User: The site on this bacterial cupin domain-containing protein mixes exposed hydrophobic and aromatic side chains with charges and loop backbone. How can a helical minibinder cover the greasy parts while satisfying the polar ones?

Target sequence: MQITRNTLDTVAGPADWFTGTVYVDTIAGPTQVSPVGAAAVHFTPGARTAWHMHPHGQTIWVTEGVGLCQREGGPIEVIRPGDRVFFEPGENHWHGAAPTRLMTHVAIQQADEQGKPVDWGRHVSDDEYAQAPSLEEGGR

Starting binder: GESVEELLEQIIEILEEAIEEEDIEEVRRLMRRLRRLMRRFFRRNPAMEPLQDFFDQLVKAAEESEDYRETFRFMLRIFRRFRRRRRR

Predicted complex (target, then binder):
Amino acid sequence: MQITRNTLDTVAGPADWFTGTVYVDTIAGPTQVSPVGAAAVHFTPGARTAWHMHPHGQTIWVTEGVGLCQREGGPIEVIRPGDRVFFEPGENHWHGAAPTRLMTHVAIQQADEQGKPVDWGRHVSDDEYAQAPSLEEGGR
Amino acid sequence: GESVEELLEQIIEILEEAIEEEDIEEVRRLMRRLRRLMRRFFRRNPAMEPLQDFFDQLVKAAEESEDYRETFRFMLRIFRRFRRRRRR
């Protein structure tokens, strides 16, 4: 049994993988025996991941704010606290905060046999991001 | 000079007050005080520099958003984590 106390250990999300300011709290790092990785990810308004995919899929659980997500070929969807999203293995997608709202989610994914949990793609452009649905009245 | 603990308590108190405040002009005044206190707090905690940028962005976004209370509640949770860490 290993206890990590609730103290602030900070890792800024790398600019190669995020647009905007993102803070990552590691929950679990993958190992050969337990290849599950998990983190709490805090997005400032307008911040988002690059397009990416996970070899064994990814679950996110929204805990705060208002988020956005999109699979390649689908619409941008609004996600709110309590919502859970499963991105299928190999499904190219992104997620992040709404333009005027912060968002926090837990992310859970399994590393592959080479220990690689994510295949990162290109950033989500401002033009792509601007296609997000309005939060007017429904942003509550 | 104020200690790190005193700055931390003042930040938490301002966030608690701002969450409850209904007058937007008072909220804006509290946000200006918050920004000054946060800069002094992080200056005394240089190992926390990555969080300074994160919090600066959150406060800036809160100034531009009518939904500033959720930002303040989030920040309050983070600063309360700092306070719990320092109770040792």
């Amino acid at each position: 049994m290993q206890i990590t106390r609730n103290t602030l250990d900070t890792v800024a999300g790398p600019a190669d993988w995020f647009t905007g300011t993102v803070y990552v709290d590691t929950i679990a790092g993958p190992t050969q025996v337990s290849p599950v990785g998990a983190a709490a990810v805090h997005f400032t308004p307008g911040a988002r991941t690059a397009w990416h995919m996970h070899p064994h899929g990814q679950t996110i659980w929204v805990t705060e704010g208002v988020g956005l997500c999109q699979r390649e070929g689908g619409p941008i969807e609004v996600i709110r606290p309590g919502d859970r999203v499963f991105f299928e293995p190999g499904e190219n997608h992104w997620h992040g905060a709404a333009p005027t709202r912060l968002m926090t989610h837990v992310a859970i994914q399994q590393a592959d046999e080479q220990g690689k949990p994510v295949d990162w793609g290109r950033h989500v452009s401002d033009d792509e991001y601007a296609q997000a649905p309005s939060l007017e009245e429904g942003g509550r | 000079g104020e200690s790190v603990e005193e700055l931390l308590e003042q930040i938490i108190e301002i966030l608690e007050e701002a969450i409850e405040e209904e007058d937007i002009e008072e909220v804006r005044r509290l946000m200006r005080r918050l920004r000054r206190l946060m800069r002094r707090f992080f200056r005394r905690n240089p190992a926390m520099e990555p969080l300074q940028d994160f919090f600066d962005q959150l406060v800036k976004a809160a100034e531009e958003s009518e939904d500033y209370r959720e930002t303040f509640r989030f920040m309050l949770r983070i600063f309360r984590r700092f306070r719990r860490r320092r109770r040792r």

Expert: The starting design uses mainly helices 3 and 4, laying hydrophobic residues over the target's L8, Y23, H42 and L102 and pairing charges with its D25, E64 and R101. All structures and effects on binding here are computed, not measured. Each step mutates the template, meaning the best binder so far.

User: The first step is I78E/R85A, in helix 4. I78 packs on target L8, while R85 rests on target T7 and hydrogen-bonds to the L8 backbone. What happens?

Expert: Predicted affinity is higher, and this becomes the template. E78 hydrogen-bonds to target Y23, despite the like charge of D25 nearby, and A85 packs on target T7 and L8. The new bond or a closer fit could be responsible.

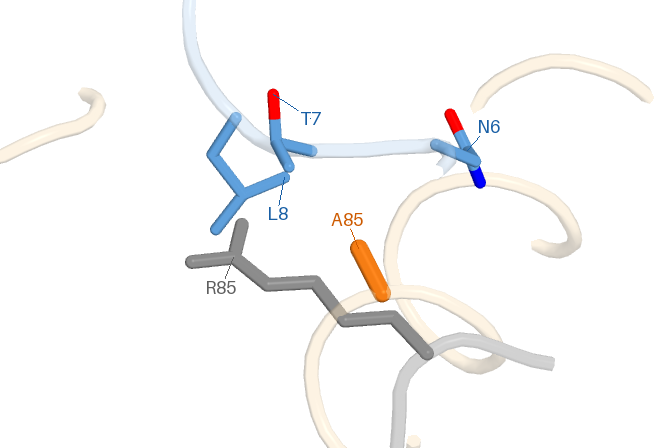
R85A beside target N6, T7 and L8, with the old side chain gray, the new one orange and target residues blue. In every panel, a dashed line is a polar contact in that particular model; the text goes by what most predictions agree on, which may be fewer bonds.

User: What about R77Y? Binder R77 forms a salt bridge with target E64.

Expert: The variant is a poorer predicted binder and is dropped. It has no reliable modelled pose, but tyrosine cannot replace the positive charge, which probably matters opposite E64.

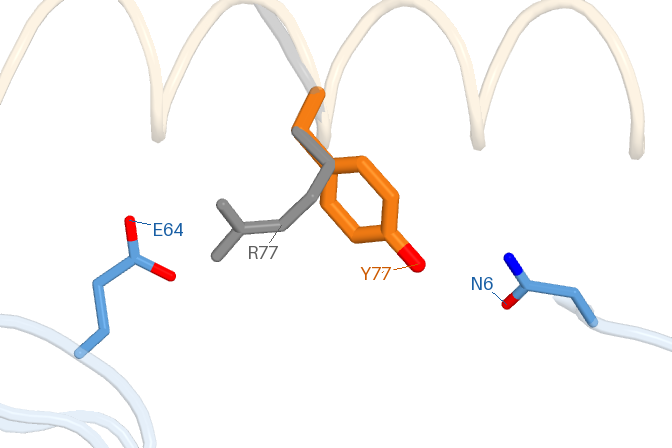
R77Y with target N6 and E64.

User: In F74L/R86A, binder F74 covers target Y23, H42, E64 and L102, whereas R86 only grazes target L8.

Expert: This pair underperforms in silico, so the template stays. Its placement is uncertain. F74 has more contacts to lose and is the likelier cause, though the mutations are not separated here.

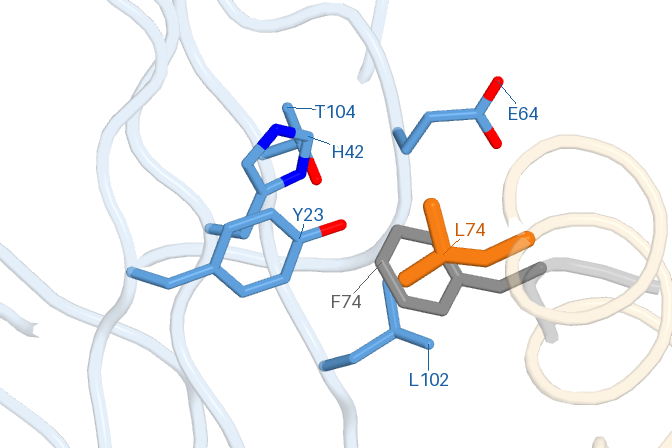
F74L with target Y23, H42, E64 and L102.

User: D67Y changes a binder loop residue that packs against target R101 and forms a salt bridge with it.

Expert: It is expected to enhance affinity and is carried forward. Y67 still packs on R101, without the salt bridge. An aromatic face suits arginine's flat, charged end, and may be worth more than an exposed ion pair.

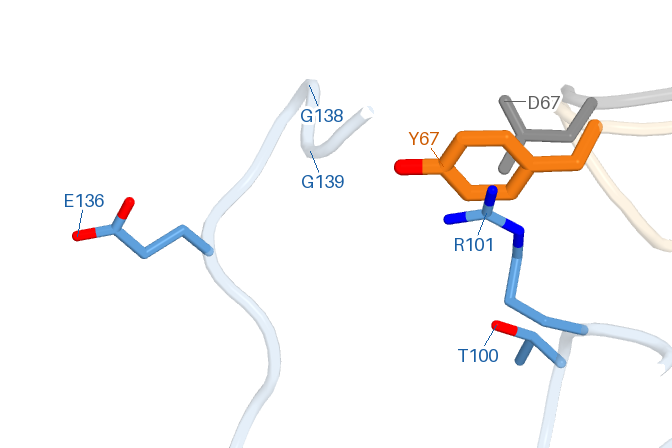
D67Y with target T100, R101 and E136.

User: And Y67A/E78M? Y67 lies against target R101, and E78 bonds to target Y23.

Expert: Predicted affinity is lower, and neither is kept. A67 still touches R101, but M78 finds no lasting partner. Losing the ring, the hydrogen bond or both could explain it.

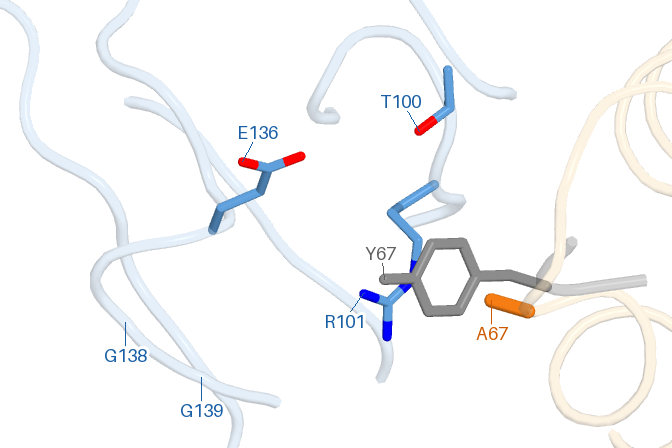
Y67A with target T100, R101 and E136.

User: E70Q/R77L/E78K alters three binder charges. E70 pairs with target R101, R77 with target E64, and E78 bonds to target Y23.

Expert: The result is a far poorer predicted binder, with no dependable pose, and is discarded. Removing two salt bridges and reversing a third charge plausibly disrupts the polar pairing of helix 4, but the blame cannot be divided.

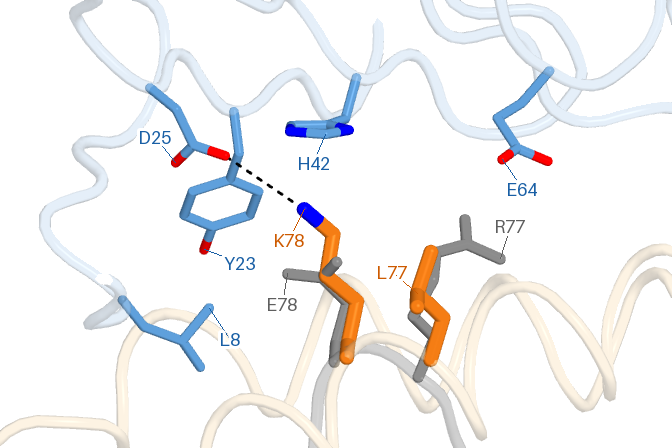
E78K and R77L with target Y23, D25, H42 and E64.

User: How does A47R/L51Q/R86L fare? Binder A47 and R86 have no persistent contacts in this template, and L51 packs on target T10 and Y23.

Expert: It outperforms the template in silico and replaces it. R47 forms a salt bridge with target D9, Q51 hydrogen-bonds to the target's L8 backbone while touching T10, and L86 packs on L8. Together they seem to match this target loop's charge, backbone and hydrophobic side chain, though none is tested alone.

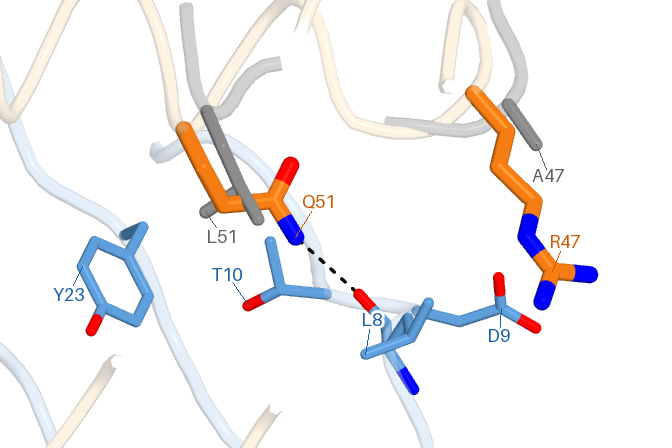
L51Q and A47R with target L8, D9, T10 and Y23.

User: Now Y67R/E78N/R81M. Y67 meets target R101 and E78 target Y23. R81 hydrogen-bonds to the target's N6 and T7 backbone and pairs with its D25.

Expert: Predicted affinity is much lower, so the template stands. R67 puts a positive charge beside R101, N78 hardly reaches Y23, and M81 holds none of the arginine's contacts. Any of these could contribute.

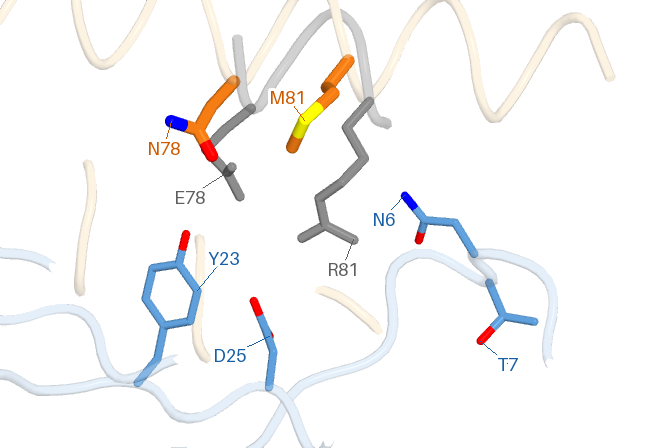
R81M and E78N with target N6, T7, Y23 and D25.

User: F54A/F74L replaces two binder rings. F54 spans target T21 to Y23 and H42 to T44, and F74 contacts target H42, E64 and L102.

Expert: Predicted affinity is about the same, and the template is retained. The binder shifts, bringing A54 onto target V11 and A12, and L74 onto target Y23, T44 and L102, with a backbone hydrogen bond to Y23. The new arrangement may compensate, so this does not show that the rings are dispensable in the original pose.

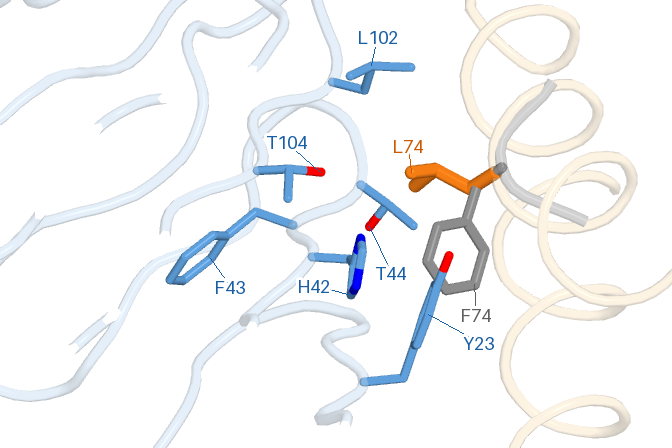
F74L with target Y23, T44 and L102, the template overlaid on the variant's pose.

User: What does D53K do? Binder D53, in helix 3, just brushes target T21.

Expert: It gives a better predicted binder, which becomes the template. K53 also only brushes T21, so the contacts do not explain the gain.

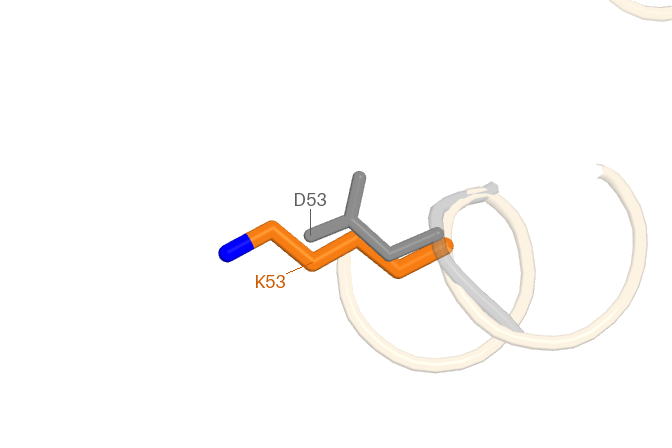
D53K, with no target residue close enough to draw.

User: In F55I/F82I, binder F55 is in marginal contact with target Y23, and F82 packs on target L8.

Expert: The pair is expected to reduce affinity and is left behind. I55 makes no stable contact, I82 still meets L8, and binder R47 loses its bridge to target D9. Smaller, branched side chains may support this region less well.

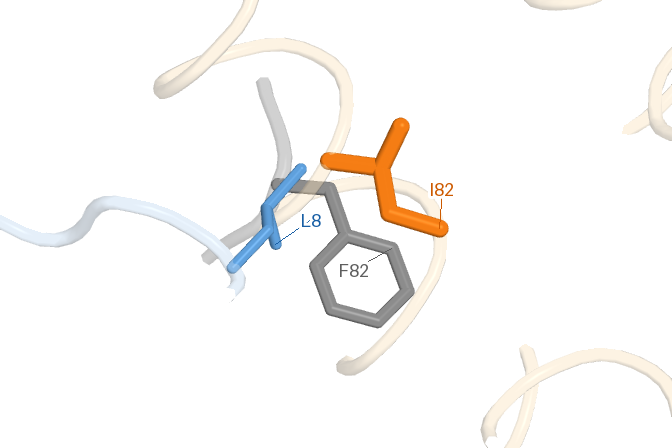
F82I with target L8.

User: E5L lies in binder helix 1, where E5 has no regular target contact.

Expert: Predicted affinity is essentially unchanged, and E5 stays. L5 makes no steady contact either, as expected away from the interface.

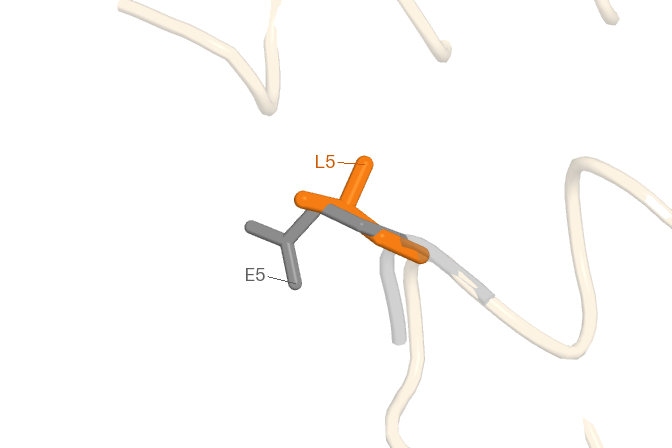
E5L, with no target residue within drawing range.

User: And F82M, at the binder ring that sits on target L8?

Expert: It underperforms by a wide margin in silico and is rejected. M82 still touches L8, but binder R47 loses target D9 and binder P50 loses target T10. Phenylalanine's broad hydrophobic face may help seat the whole loop.

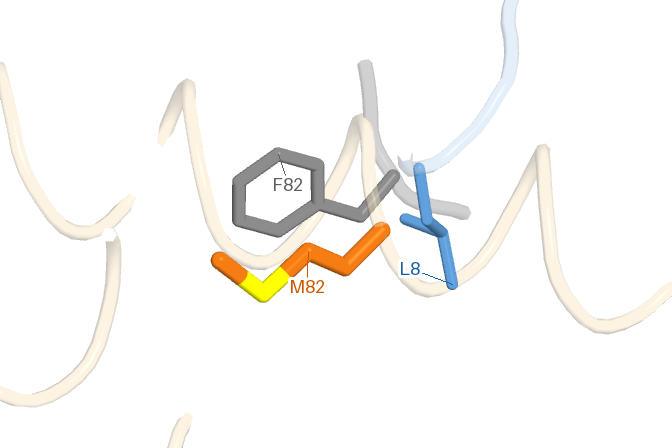
F82M with target L8.

User: R84T changes a binder residue that only skims target N6.

Expert: It is an equally good predicted binder, near enough, and the template is unchanged. T84 skims N6 too, suggesting that this peripheral position contributes little.

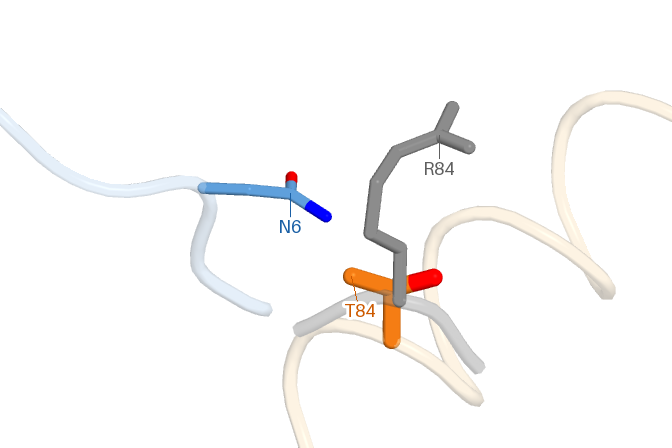
R84T with target N6.

User: What about F74L alone? Here binder F74 packs on target H42, E64 and L102.

Expert: Predicted affinity is lower, so F74 remains. Leucine keeps only L102, apparently lacking the ring's reach across the strands. Its neutral showing alongside F54A came with a different pose.

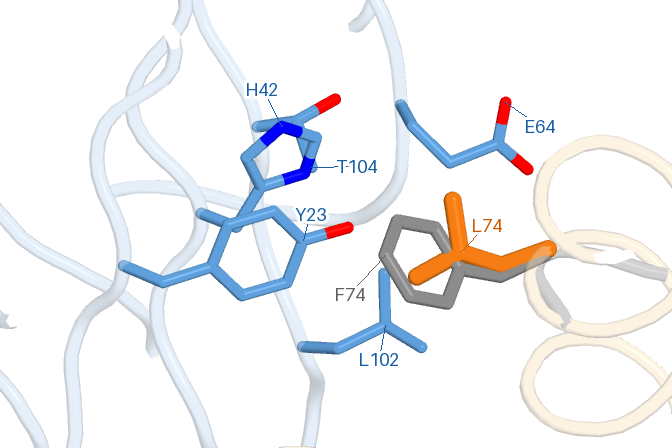
F74L with target Y23, H42, E64 and L102.

User: A85Q affects the binder alanine lying against target N6, T7 and L8.

Expert: This is expected to reduce affinity sharply, and A85 is kept. Q85 touches only L8, while binder R47, P50 and Q51 lose contacts along the same target loop. A small side chain probably lets the helix approach closely, which also fits the earlier gain when R85 was replaced.

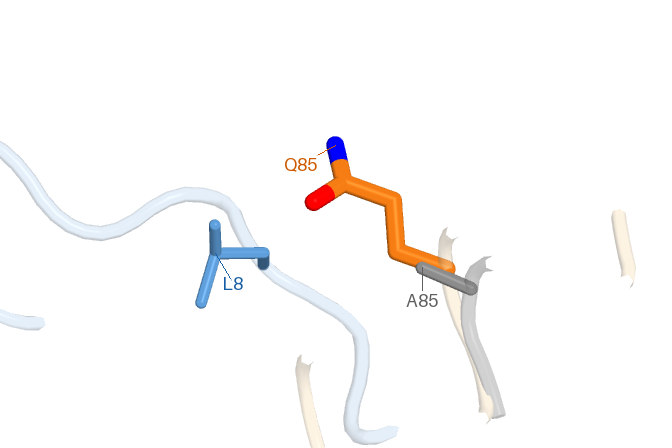
A85Q with target L8, the template overlaid on the variant's pose.

User: With Q57V, binder Q57 hydrogen-bonds to target T21 and packs on both T21 and T44.

Expert: The variant outperforms in silico and becomes the template. V57 packs only on T44, and binder E70 gains packing on target R101. Valine may suit threonine's methyl group, and an exposed hydrogen bond may be worth little, but the contacts do not settle it.

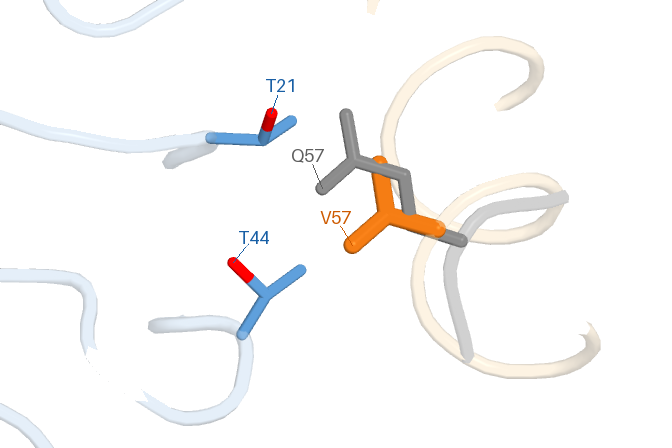
Q57V with target T21 and T44.

User: Consider F74E/R81N/F82W. F74 covers target Y23, H42, E64 and L102, R81 engages target N6, T7 and D25, and F82 sits on target L8.

Expert: Predicted affinity is far lower, and the variant is set aside. No trustworthy pose emerges. An acid near target E64, a shorter neutral residue at 81 and extra bulk at 82 are all possible causes.

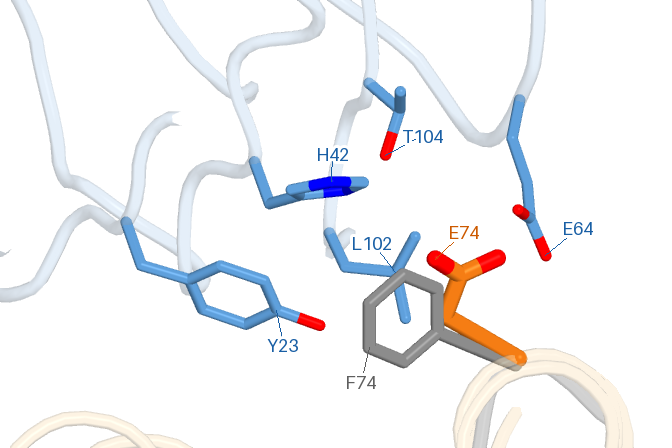
F74E with target Y23, H42, E64 and L102, the variant overlaid on the template's pose.

User: F82H puts a different ring in place of the phenylalanine on target L8.

Expert: It is a much poorer predicted binder, so F82 stays. H82 still packs on L8, but binder R47, P50 and R81 each lose a contact with that loop. Histidine is smaller and more polar. Taken with methionine's result, this suggests that both ring shape and hydrophobicity matter.

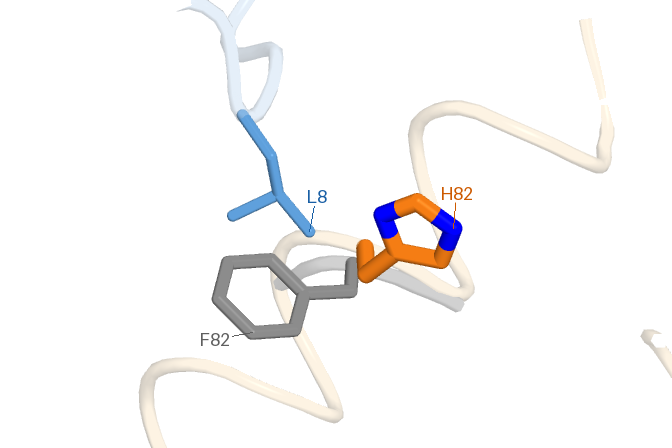
F82H with target L8.

User: Which design comes out best overall?

Expert: The template carrying A47R/L51Q/D53K/Q57V/D67Y/I78E/R85A/R86L. It is a far better predicted binder than the start, with a confidently modelled interface.

Final binder: GESVEELLEQIIEILEEAIEEEDIEEVRRLMRRLRRLMRRFFRRNPRMEPQQKFFDVLVKAAEESEYYRETFRFMLREFRRFRRALRR

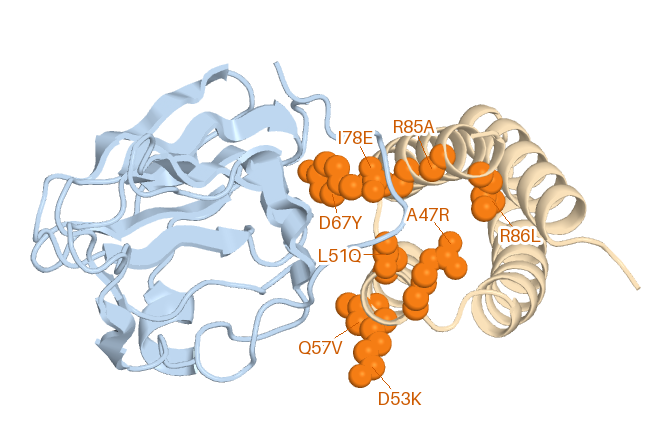
The final complex, with the target pale blue, the binder pale orange and side chains that differ from the start as orange spheres.

User: So what does this target want from a binder?

Expert: Along the target loop from N6 to T10, the predictions favor phenylalanine at binder position 82, against L8, and a small residue at 85. Binder R47, Q51 and L86 add a salt bridge, a backbone hydrogen bond and hydrophobic cover, though their support comes as a group.

Over the target's strands, they favor an aromatic ring at 74, accompanied in this pose by F54 and L58, with valine at 57 against target T44. Tyrosine at 67 suits target R101, and lysine at 53 is preferred for unclear reasons. Among the polar contacts, binder R77 opposite target E64 has a direct test behind it. Binder R81 at target N6 and D25, E78 at target Y23 and E70 at target R101 also look worth keeping, but were only changed in combinations.

The predictions argue against enlarging A85, trading F82 for a flexible or polar residue, shrinking F74 alone, or stripping the paired charges from helix 4.